User: A tyrosine sits on a helix of this DUF4143 domain-containing protein from Thermococcaceae, in a site lined with glutamates and hydrophobic side chains. What suits a nanobody there?

The target is MIFYPLRPYVKSYKLQEKMGFKPYLVDNGLLKVMGVEDDGRLLENLIFTELIKRGHEPNEDLFYYVTRNGKEVDFLIKGKELIQVTAELHEKNYEREIKGLIEASKELGIKKLIVVTLEQDEILNVRGREVVVISLRKWLLV

The starting nanobody is QVQLVESGGGLVQAEGSLRLSCLVSGDNSDLINMGWYRQAPGKQREFVARIFGSSRADYADSVRGRFTISKDNSKKTLYLQMGSLQPEDTAVYYCRLNNLDDYWGQGTQVTVSS

Predicted complex (target, then binder):
Amino acid sequence: MIFYPLRPYVKSYKLQEKMGFKPYLVDNGLLKVMGVEDDGRLLENLIFTELIKRGHEPNEDLFYYVTRNGKEVDFLIKGKELIQVTAELHEKNYEREIKGLIEASKELGIKKLIVVTLEQDEILNVRGREVVVISLRKWLLV
Amino acid sequence: QVQLVESGGGLVQAEGSLRLSCLVSGDNSDLINMGWYRQAPGKQREFVARIFGSSRADYADSVRGRFTISKDNSKKTLYLQMGSLQPEDTAVYYCRLNNLDDYWGQGTQVTVSS
């Protein structure tokens, strides 16, 4: 098996098929061999494989999520937490990354909101919700 | 409703200092993605300084080393400490908040006399 297909969290199987899947490679080193140089994409795949190692099951308790307004959240652990992945959180991508988390949190009733980055660590209060921005090194030790 | 109210502007002599404040109401977020812009008579609005997250700050080249942006989340207030002011700093200064939505204040006049 070269990749895992990750499906969106939706009630309808037909809608799930229509929205498609996100492929994640079983071996992060394979992304480099295939010429992927985008740190964000490499980081996202690493987080996926780590979640599998931690015992999460794709399309059972681990999904991606799309809010009613079309904002995407990279990973949903059903009923537990929402995870965005970006190499760096900055003024130009902040709205995109955080707006999806806040919307998904409201829609799903999930309060554990995480942004995994390469090097950044901080805690943000966004409209009364805590968003934990955590570096990869620290996230790997959780 | 979200409101941004600037204060601290006024008339000051060259080489003087002013501290601008921007009070944010109607939003229970931290002050995460905020900045100051200015517009001189007959010119386009231009970037002055911005703060992102807990500590990142960026400045226009024309003010770097003279101006300092800071914030106090508990008071919901963004600051601009302006030092070594010159006549070319004369402008209306606007506060901007862009956490999830984009908001602007009404502006405060800064006039630097020679």

Advisor: The structures and binding effects here, however plausible, are computed rather than measured. Numbering runs sequentially along each chain, not by an antibody scheme. Every swap is in the nanobody, and each variant is compared with the parent, the best design so far.

User: What do p.Asn28Thr and p.Asp101Thr do?

Advisor: Asn28 in CDR1 rests against target Arg127, and Asp101 in CDR3 forms salt bridges with target Lys99 and Arg127. The pair is predicted to leave binding about unchanged, so the parent stays. Both threonines only graze the target, suggesting those salt bridges are dispensable.

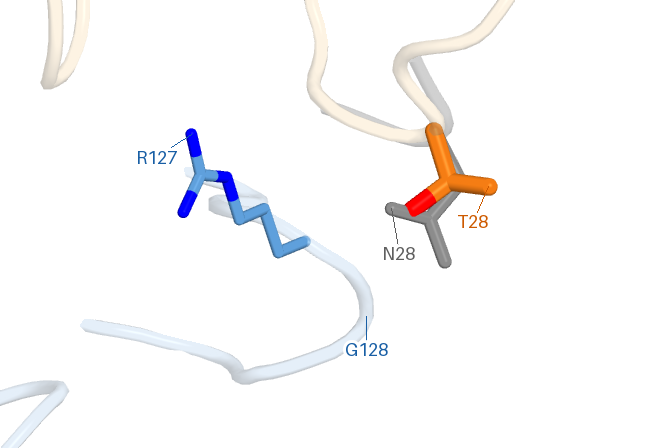
Swap p.Asn28Thr beside target Arg127 and Gly128, with the old side chain gray, the new one orange and target residues blue. Dashes in these pictures mark polar contacts in a single prediction; the description keeps to bonds found in a majority of the models.

User: And p.Ile32Asp, p.Asn33Tyr and p.Asp101Glu?

Advisor: Besides Asp101, this alters Ile32, which lies against target Tyr94 and Leu124, and Asn33, which hydrogen-bonds to target Glu91's backbone. The variant is predicted to weaken binding. No reliable pose emerges, but burying a charge in a hydrophobic patch may be costly.

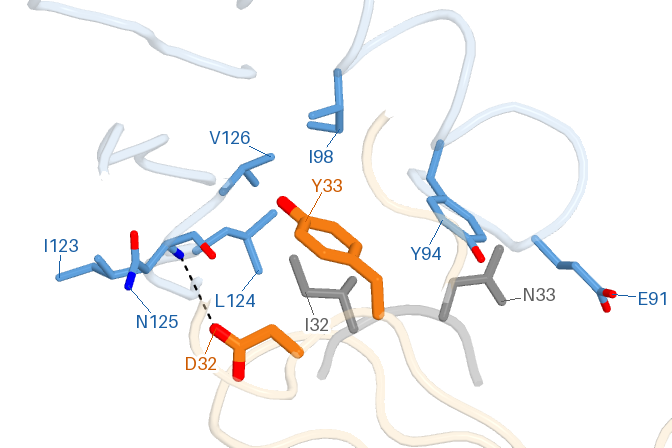
Swaps p.Asn33Tyr and p.Ile32Asp near target Glu91, Tyr94 and Leu124.

User: How about p.Asn28Gln, p.Phe52Leu and p.Asn99Arg?

Advisor: Asn28 meets target Arg127, Phe52 in CDR2 covers target Leu89, His90, Glu91 and Tyr94, and Asn99 brushes target Tyr94 and Glu95. These swaps are predicted to diminish binding greatly. The pose is uncertain, though leucine plausibly cannot replace the broad aromatic face.

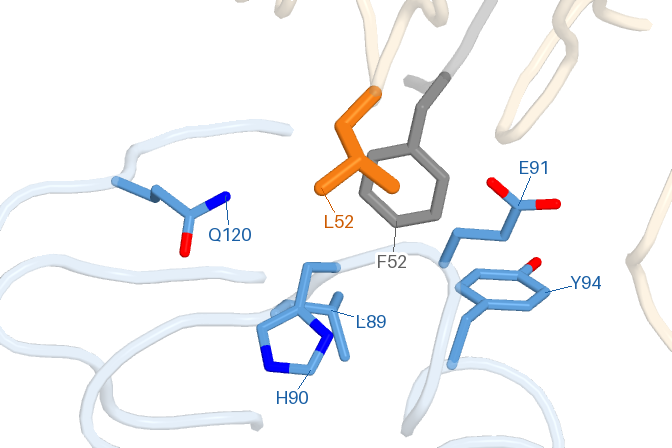
Swap p.Phe52Leu among target Leu89, His90, Glu91 and Tyr94.

User: What follows from p.Asp30His, p.Ile32Leu and p.Asn33Pro?

Advisor: Asp30 pairs backbone to backbone with target Asn125, while Ile32 contacts target Tyr94 and Asn33 target Glu91. The combination is predicted to weaken binding sharply, with no dependable pose. Proline might distort CDR1, but its effect is not isolated.

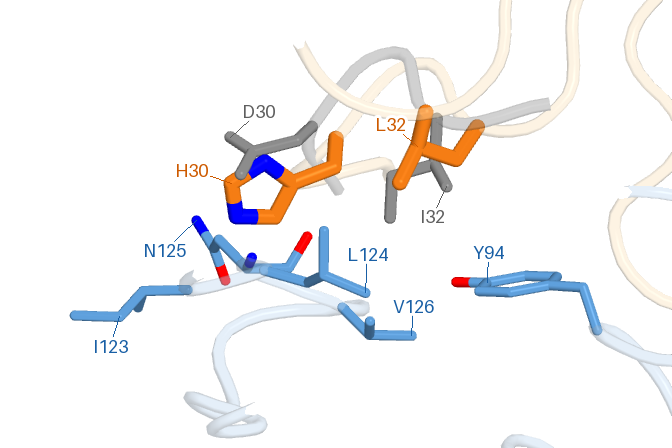
Swaps p.Asp30His and p.Ile32Leu, overlaid on the parent's pose, near target Tyr94, Leu124 and Asn125.

User: What about p.Asn33Leu, p.Met34Ile and p.Asn99Asp?

Advisor: Asn33 bonds to target Glu91, Met34 has no stable target contact, and Asn99 skims target Tyr94 and Glu95. Together they are predicted to strengthen binding, and this becomes the parent. Leu33 rests on Glu91 without the hydrogen bond, Asp99 settles against Tyr94, and Ile34 makes no lasting contact. Closer packing may explain the gain, though no swap can claim it alone.

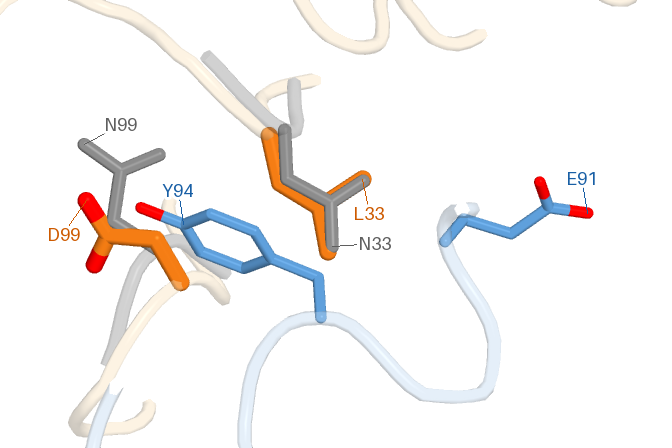
Swaps p.Asn33Leu and p.Asn99Asp beside target Glu91 and Tyr94.

User: How do p.Gly53His, p.Arg56His and p.Asp99Tyr fare?

Advisor: Gly53 grazes target Glu122, Arg56 forms a salt bridge with target Glu88, and Asp99 leans on target Tyr94. This set is predicted to diminish binding greatly. Without a trustworthy pose, crowding by the new rings is only a guess.

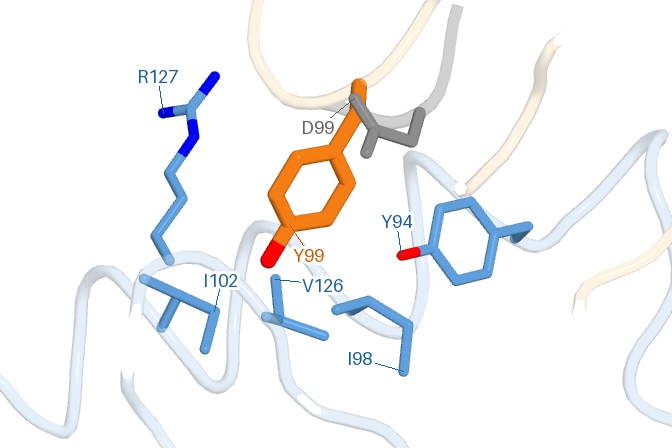
Swap p.Asp99Tyr, overlaid on the parent's pose, near target Tyr94, Ile98 and Arg127.

User: And p.Asp30Gln with p.Asp58Glu?

Advisor: Asp30 hydrogen-bonds to target Asn125's backbone, and Asp58 sits near the like-charged target Glu91. The pair is predicted to weaken binding. Gln30 still touches Asn125 but loses the hydrogen bonds, and binder Ser29 loses its bond to target Arg127. That loosening probably outweighs Glu58 leaving Glu91 and a new salt bridge from binder Asp99 to Arg127.

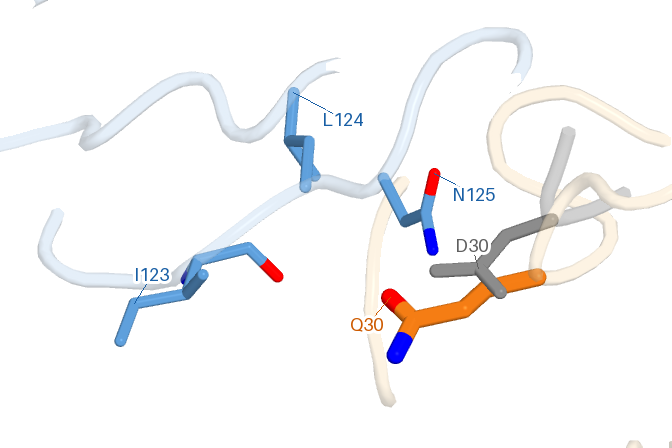
Swap p.Asp30Gln alongside target Ile123, Leu124 and Asn125.

User: What happens with p.Phe52Tyr, p.Gly53Ser and p.Asp58Thr?

Advisor: Phe52 spans target Leu89, His90, Glu91 and Tyr94, Gly53 borders target Glu122, and Asp58 neighbors Glu91. The variant is predicted to weaken binding severely. Thr58 gains a hydrogen bond to Glu91 and Ser53 reaches Tyr94, but Tyr52 leaves Leu89, and binder Leu33 and Arg50 stop packing against Glu91. The added hydroxyls may displace a snug fit.

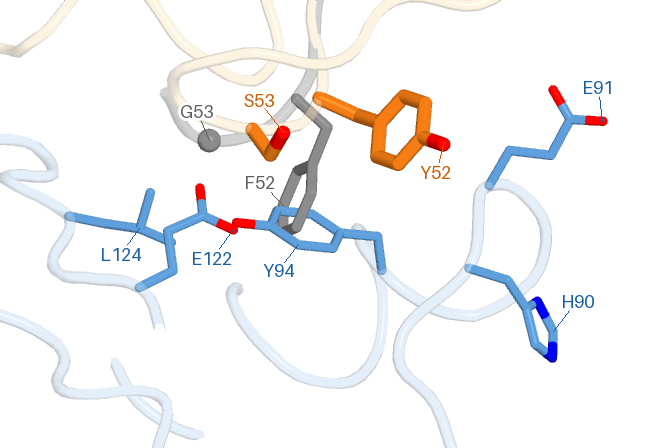
Swaps p.Phe52Tyr and p.Gly53Ser, with the parent overlaid on the new pose, near target His90, Glu91 and Tyr94.

User: What of p.Asn28Tyr, p.Leu33Phe and p.Ser54Arg?

Advisor: Asn28 contacts target Arg127, Leu33 target Glu91, and Ser54's backbone bonds to target Glu122. These are predicted to diminish binding greatly. Tyr28 hardly reaches Arg127, Arg54 keeps the backbone bond, and Phe33 spreads over target His90, Glu91 and Tyr94. Its bulk may unsettle other contacts, since binder Phe52 leaves His90 and Asp30 loses a bond to target Asn125.

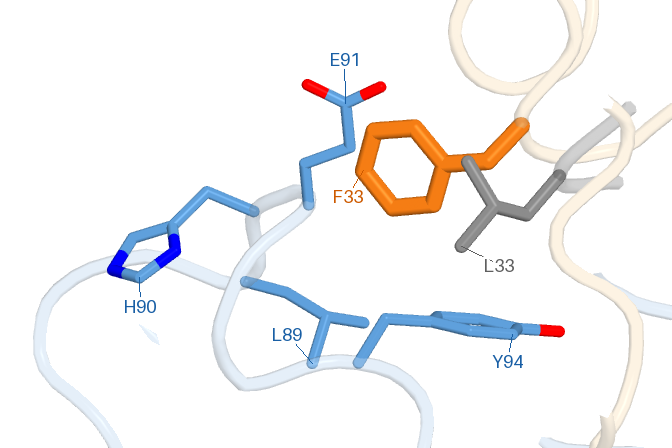
Swap p.Leu33Phe near target His90, Glu91 and Tyr94.

User: And p.Asn28His, p.Asp30Arg and p.Tyr103Gly?

Advisor: Asn28 and, faintly, Tyr103 touch target Arg127, while Asp30 holds target Asn125. The trio is predicted to weaken binding drastically. No credible pose results, though arginine presumably cannot reproduce aspartate's short-range bond to the backbone.

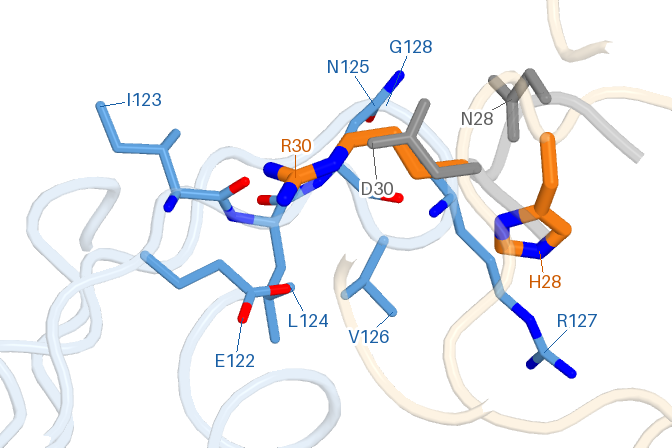
Swaps p.Asn28His and p.Asp30Arg, overlaid on the parent's pose, along target Asn125, Val126 and Arg127.

User: How about p.Leu33Val, p.Arg56Lys and p.Asp99Ser?

Advisor: Leu33 lies on target Glu91, Arg56 pairs with target Glu88, and Asp99 meets target Tyr94. Binding is predicted to stay much the same, and the parent is kept. Val33 touches Glu91 and Tyr94, Ser99 keeps Tyr94, and Lys56 bridges to Glu91 instead. Similar contacts seem to substitute for the old ones.

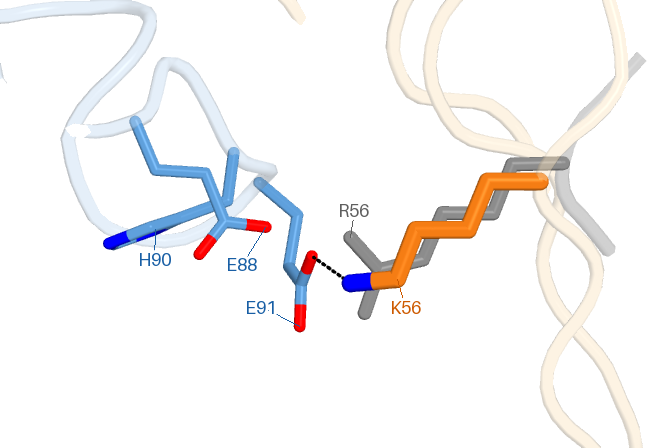
Swap p.Arg56Lys near target Glu88, His90 and Glu91.

User: What do p.Asn28Ser and p.Asp101Gly do?

Advisor: Asn28 leans on target Arg127, and Asp101 pairs with target Lys99 and Arg127. The swaps are predicted to boost binding, making this the parent. Ser28 has no persistent contact, but Gly101's backbone and binder Asn98 hydrogen-bond to target Glu95. Binder Asp99 gains a salt bridge and a backbone bond to Arg127. Glycine may let CDR3 settle closer, although serine could contribute too.

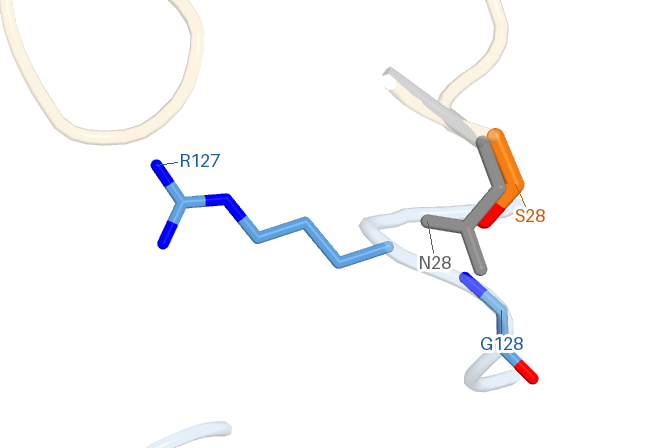
Swap p.Asn28Ser beside target Arg127 and Gly128.

User: And p.Ser28Val, p.Leu33Ile and p.Leu100Val?

Advisor: Ser28 is free of the target, Leu33 now touches target Glu91 and Tyr94, and Leu100 nestles among target Ile98, Lys99, Ile102, Val126 and Arg127. The variant is predicted to diminish binding greatly. Its pose is unresolved, but valine may be too short for that pocket.

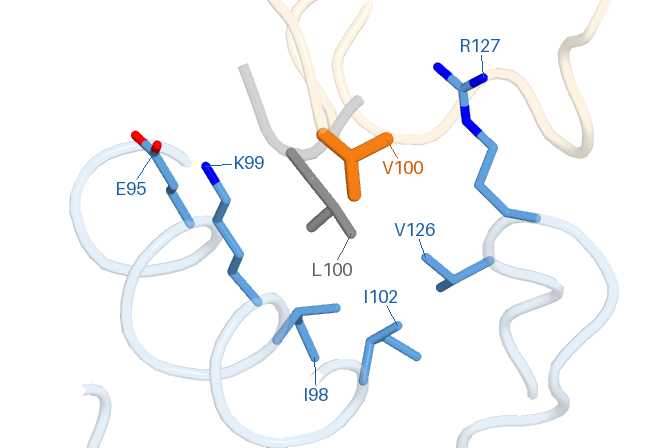
Swap p.Leu100Val among target Ile98, Lys99, Ile102 and Val126.

User: What about p.Asp30Asn, p.Leu33Val and p.Leu100Ser?

Advisor: Asp30 bonds to target Asn125, Leu33 rests on target Glu91 and Tyr94, and Leu100 fills the same pocket. These are predicted to weaken binding severely, again without a reliable pose. Valine at 33 is tolerated in an earlier variant, so suspicion falls on losing Asp30's charge or Leu100's hydrophobic bulk.

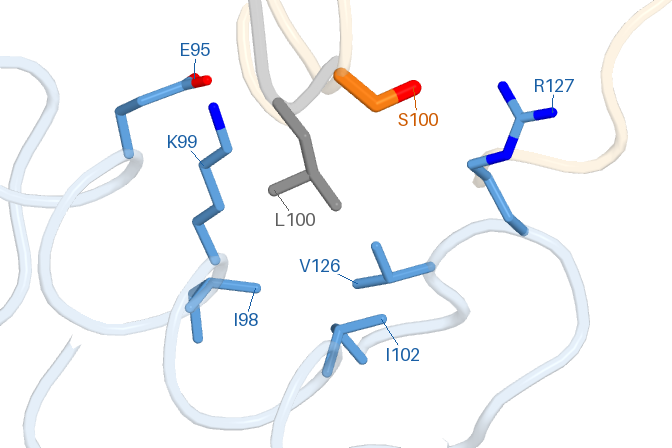
Swap p.Leu100Ser among target Ile98, Ile102, Val126 and Arg127.

User: How do p.Arg50Lys, p.Asn98Tyr and p.Gly101Tyr fare?

Advisor: Arg50 forms a salt bridge with target Glu91, while Asn98 and Gly101 bond to target Glu95. The set is predicted to diminish binding sharply. Lys50 and Tyr98 preserve their bonds, but Tyr101 loses Glu95 and lies against target Arg127, which binder Leu100 no longer touches. The rings probably crowd CDR3.

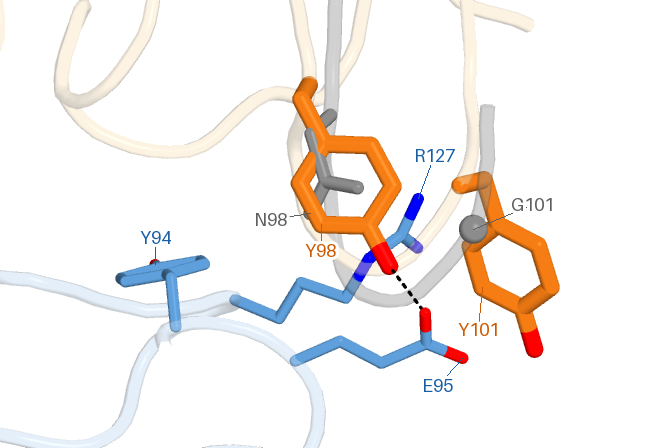
Swaps p.Asn98Tyr and p.Gly101Tyr near target Tyr94, Glu95 and Arg127.

User: And p.Ser29Tyr, p.Asn98Tyr and p.Gly101His?

Advisor: Ser29 touches target Val126 and bonds to target Arg127's backbone, while Asn98 and Gly101 hold target Glu95. This variant is predicted to weaken binding greatly. Tyr98 keeps Glu95, but Tyr29 and His101 lie on Arg127 without the old hydrogen bonds. Binder Asp30 loses its backbone pairing and Leu100 leaves target Ile98, suggesting both loops are pushed aside.

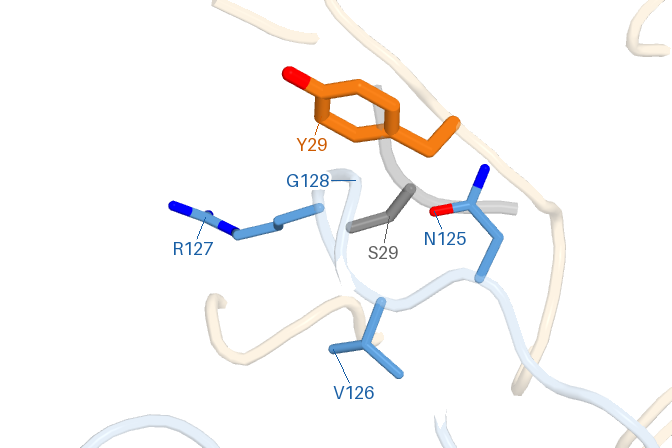
Swap p.Ser29Tyr beside target Asn125, Val126 and Arg127.

User: What comes of p.Asp27Tyr with p.Ser29Gly?

Advisor: Asp27 has no regular target contact, and Ser29 engages target Val126 and Arg127. The pair is predicted to diminish binding. Tyr27 reaches Arg127, but Gly29 only skims the target, and binder Asn98 loses its bond to target Glu95. The new packing apparently cannot replace the lost hydrogen bonds.

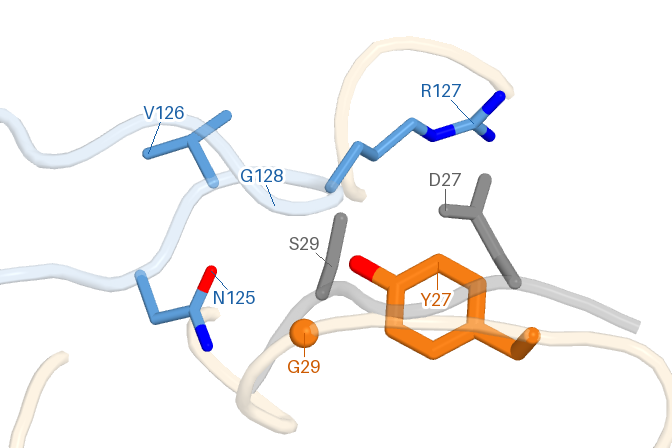
Swaps p.Ser29Gly and p.Asp27Tyr near target Val126, Arg127 and Gly128.

User: And p.Ser29Phe, p.Asn98Asp and p.Asp99Asn?

Advisor: Ser29 and Asp99 both bond to target Arg127, and Asn98 to target Glu95. These swaps are predicted to weaken binding drastically. No pose is dependable, but Phe29 lacks the hydroxyl, Asn99 cannot form a salt bridge, and Asp98 could repel Glu95.

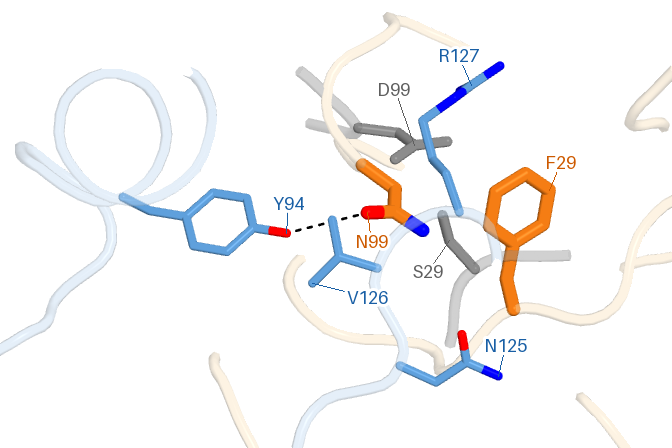
Swaps p.Asp99Asn and p.Ser29Phe near target Tyr94, Val126 and Arg127.

User: Which design comes out best, and what does this target want?

Advisor: The best carries p.Asn28Ser, p.Asn33Leu, p.Met34Ile, p.Asn99Asp and p.Asp101Gly. Together they are predicted to strengthen binding greatly over the start, with moderate confidence in the interface.

Its sequence is QVQLVESGGGLVQAEGSLRLSCLVSGDSSDLILIGWYRQAPGKQREFVARIFGSSRADYADSVRGRFTISKDNSKKTLYLQMGSLQPEDTAVYYCRLNDLGDYWGQGTQVTVSS

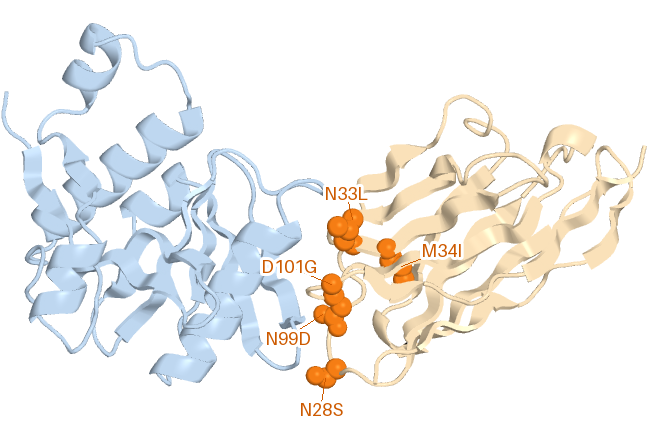
The whole final complex, with the target pale blue, the binder pale orange and side chains that differ from the start as orange spheres.

Swaps come in groups, so preferences at single positions are inferences. The predictions favor hydrophobic binder residues around target Tyr94: Ile32, Phe52 and a modest aliphatic side chain at 33. They also favor binder Leu100 in the pocket formed by target Ile98, Ile102 and Val126.

Around that core, they favor short polar side chains, with binder Ser29 and Asp30 bonding to the backbone of target Arg127 and Asn125. Binder Asn98 and a flexible Gly101 suit target Glu95, Asp99 suits target Arg127, and a positive charge at 50 suits target Glu91.

The predictions argue against shrinking binder Leu100, replacing Phe52, Ser29 or Asp30, putting a charge at 32, or adding bulky rings at 33, 98, 99 or 101.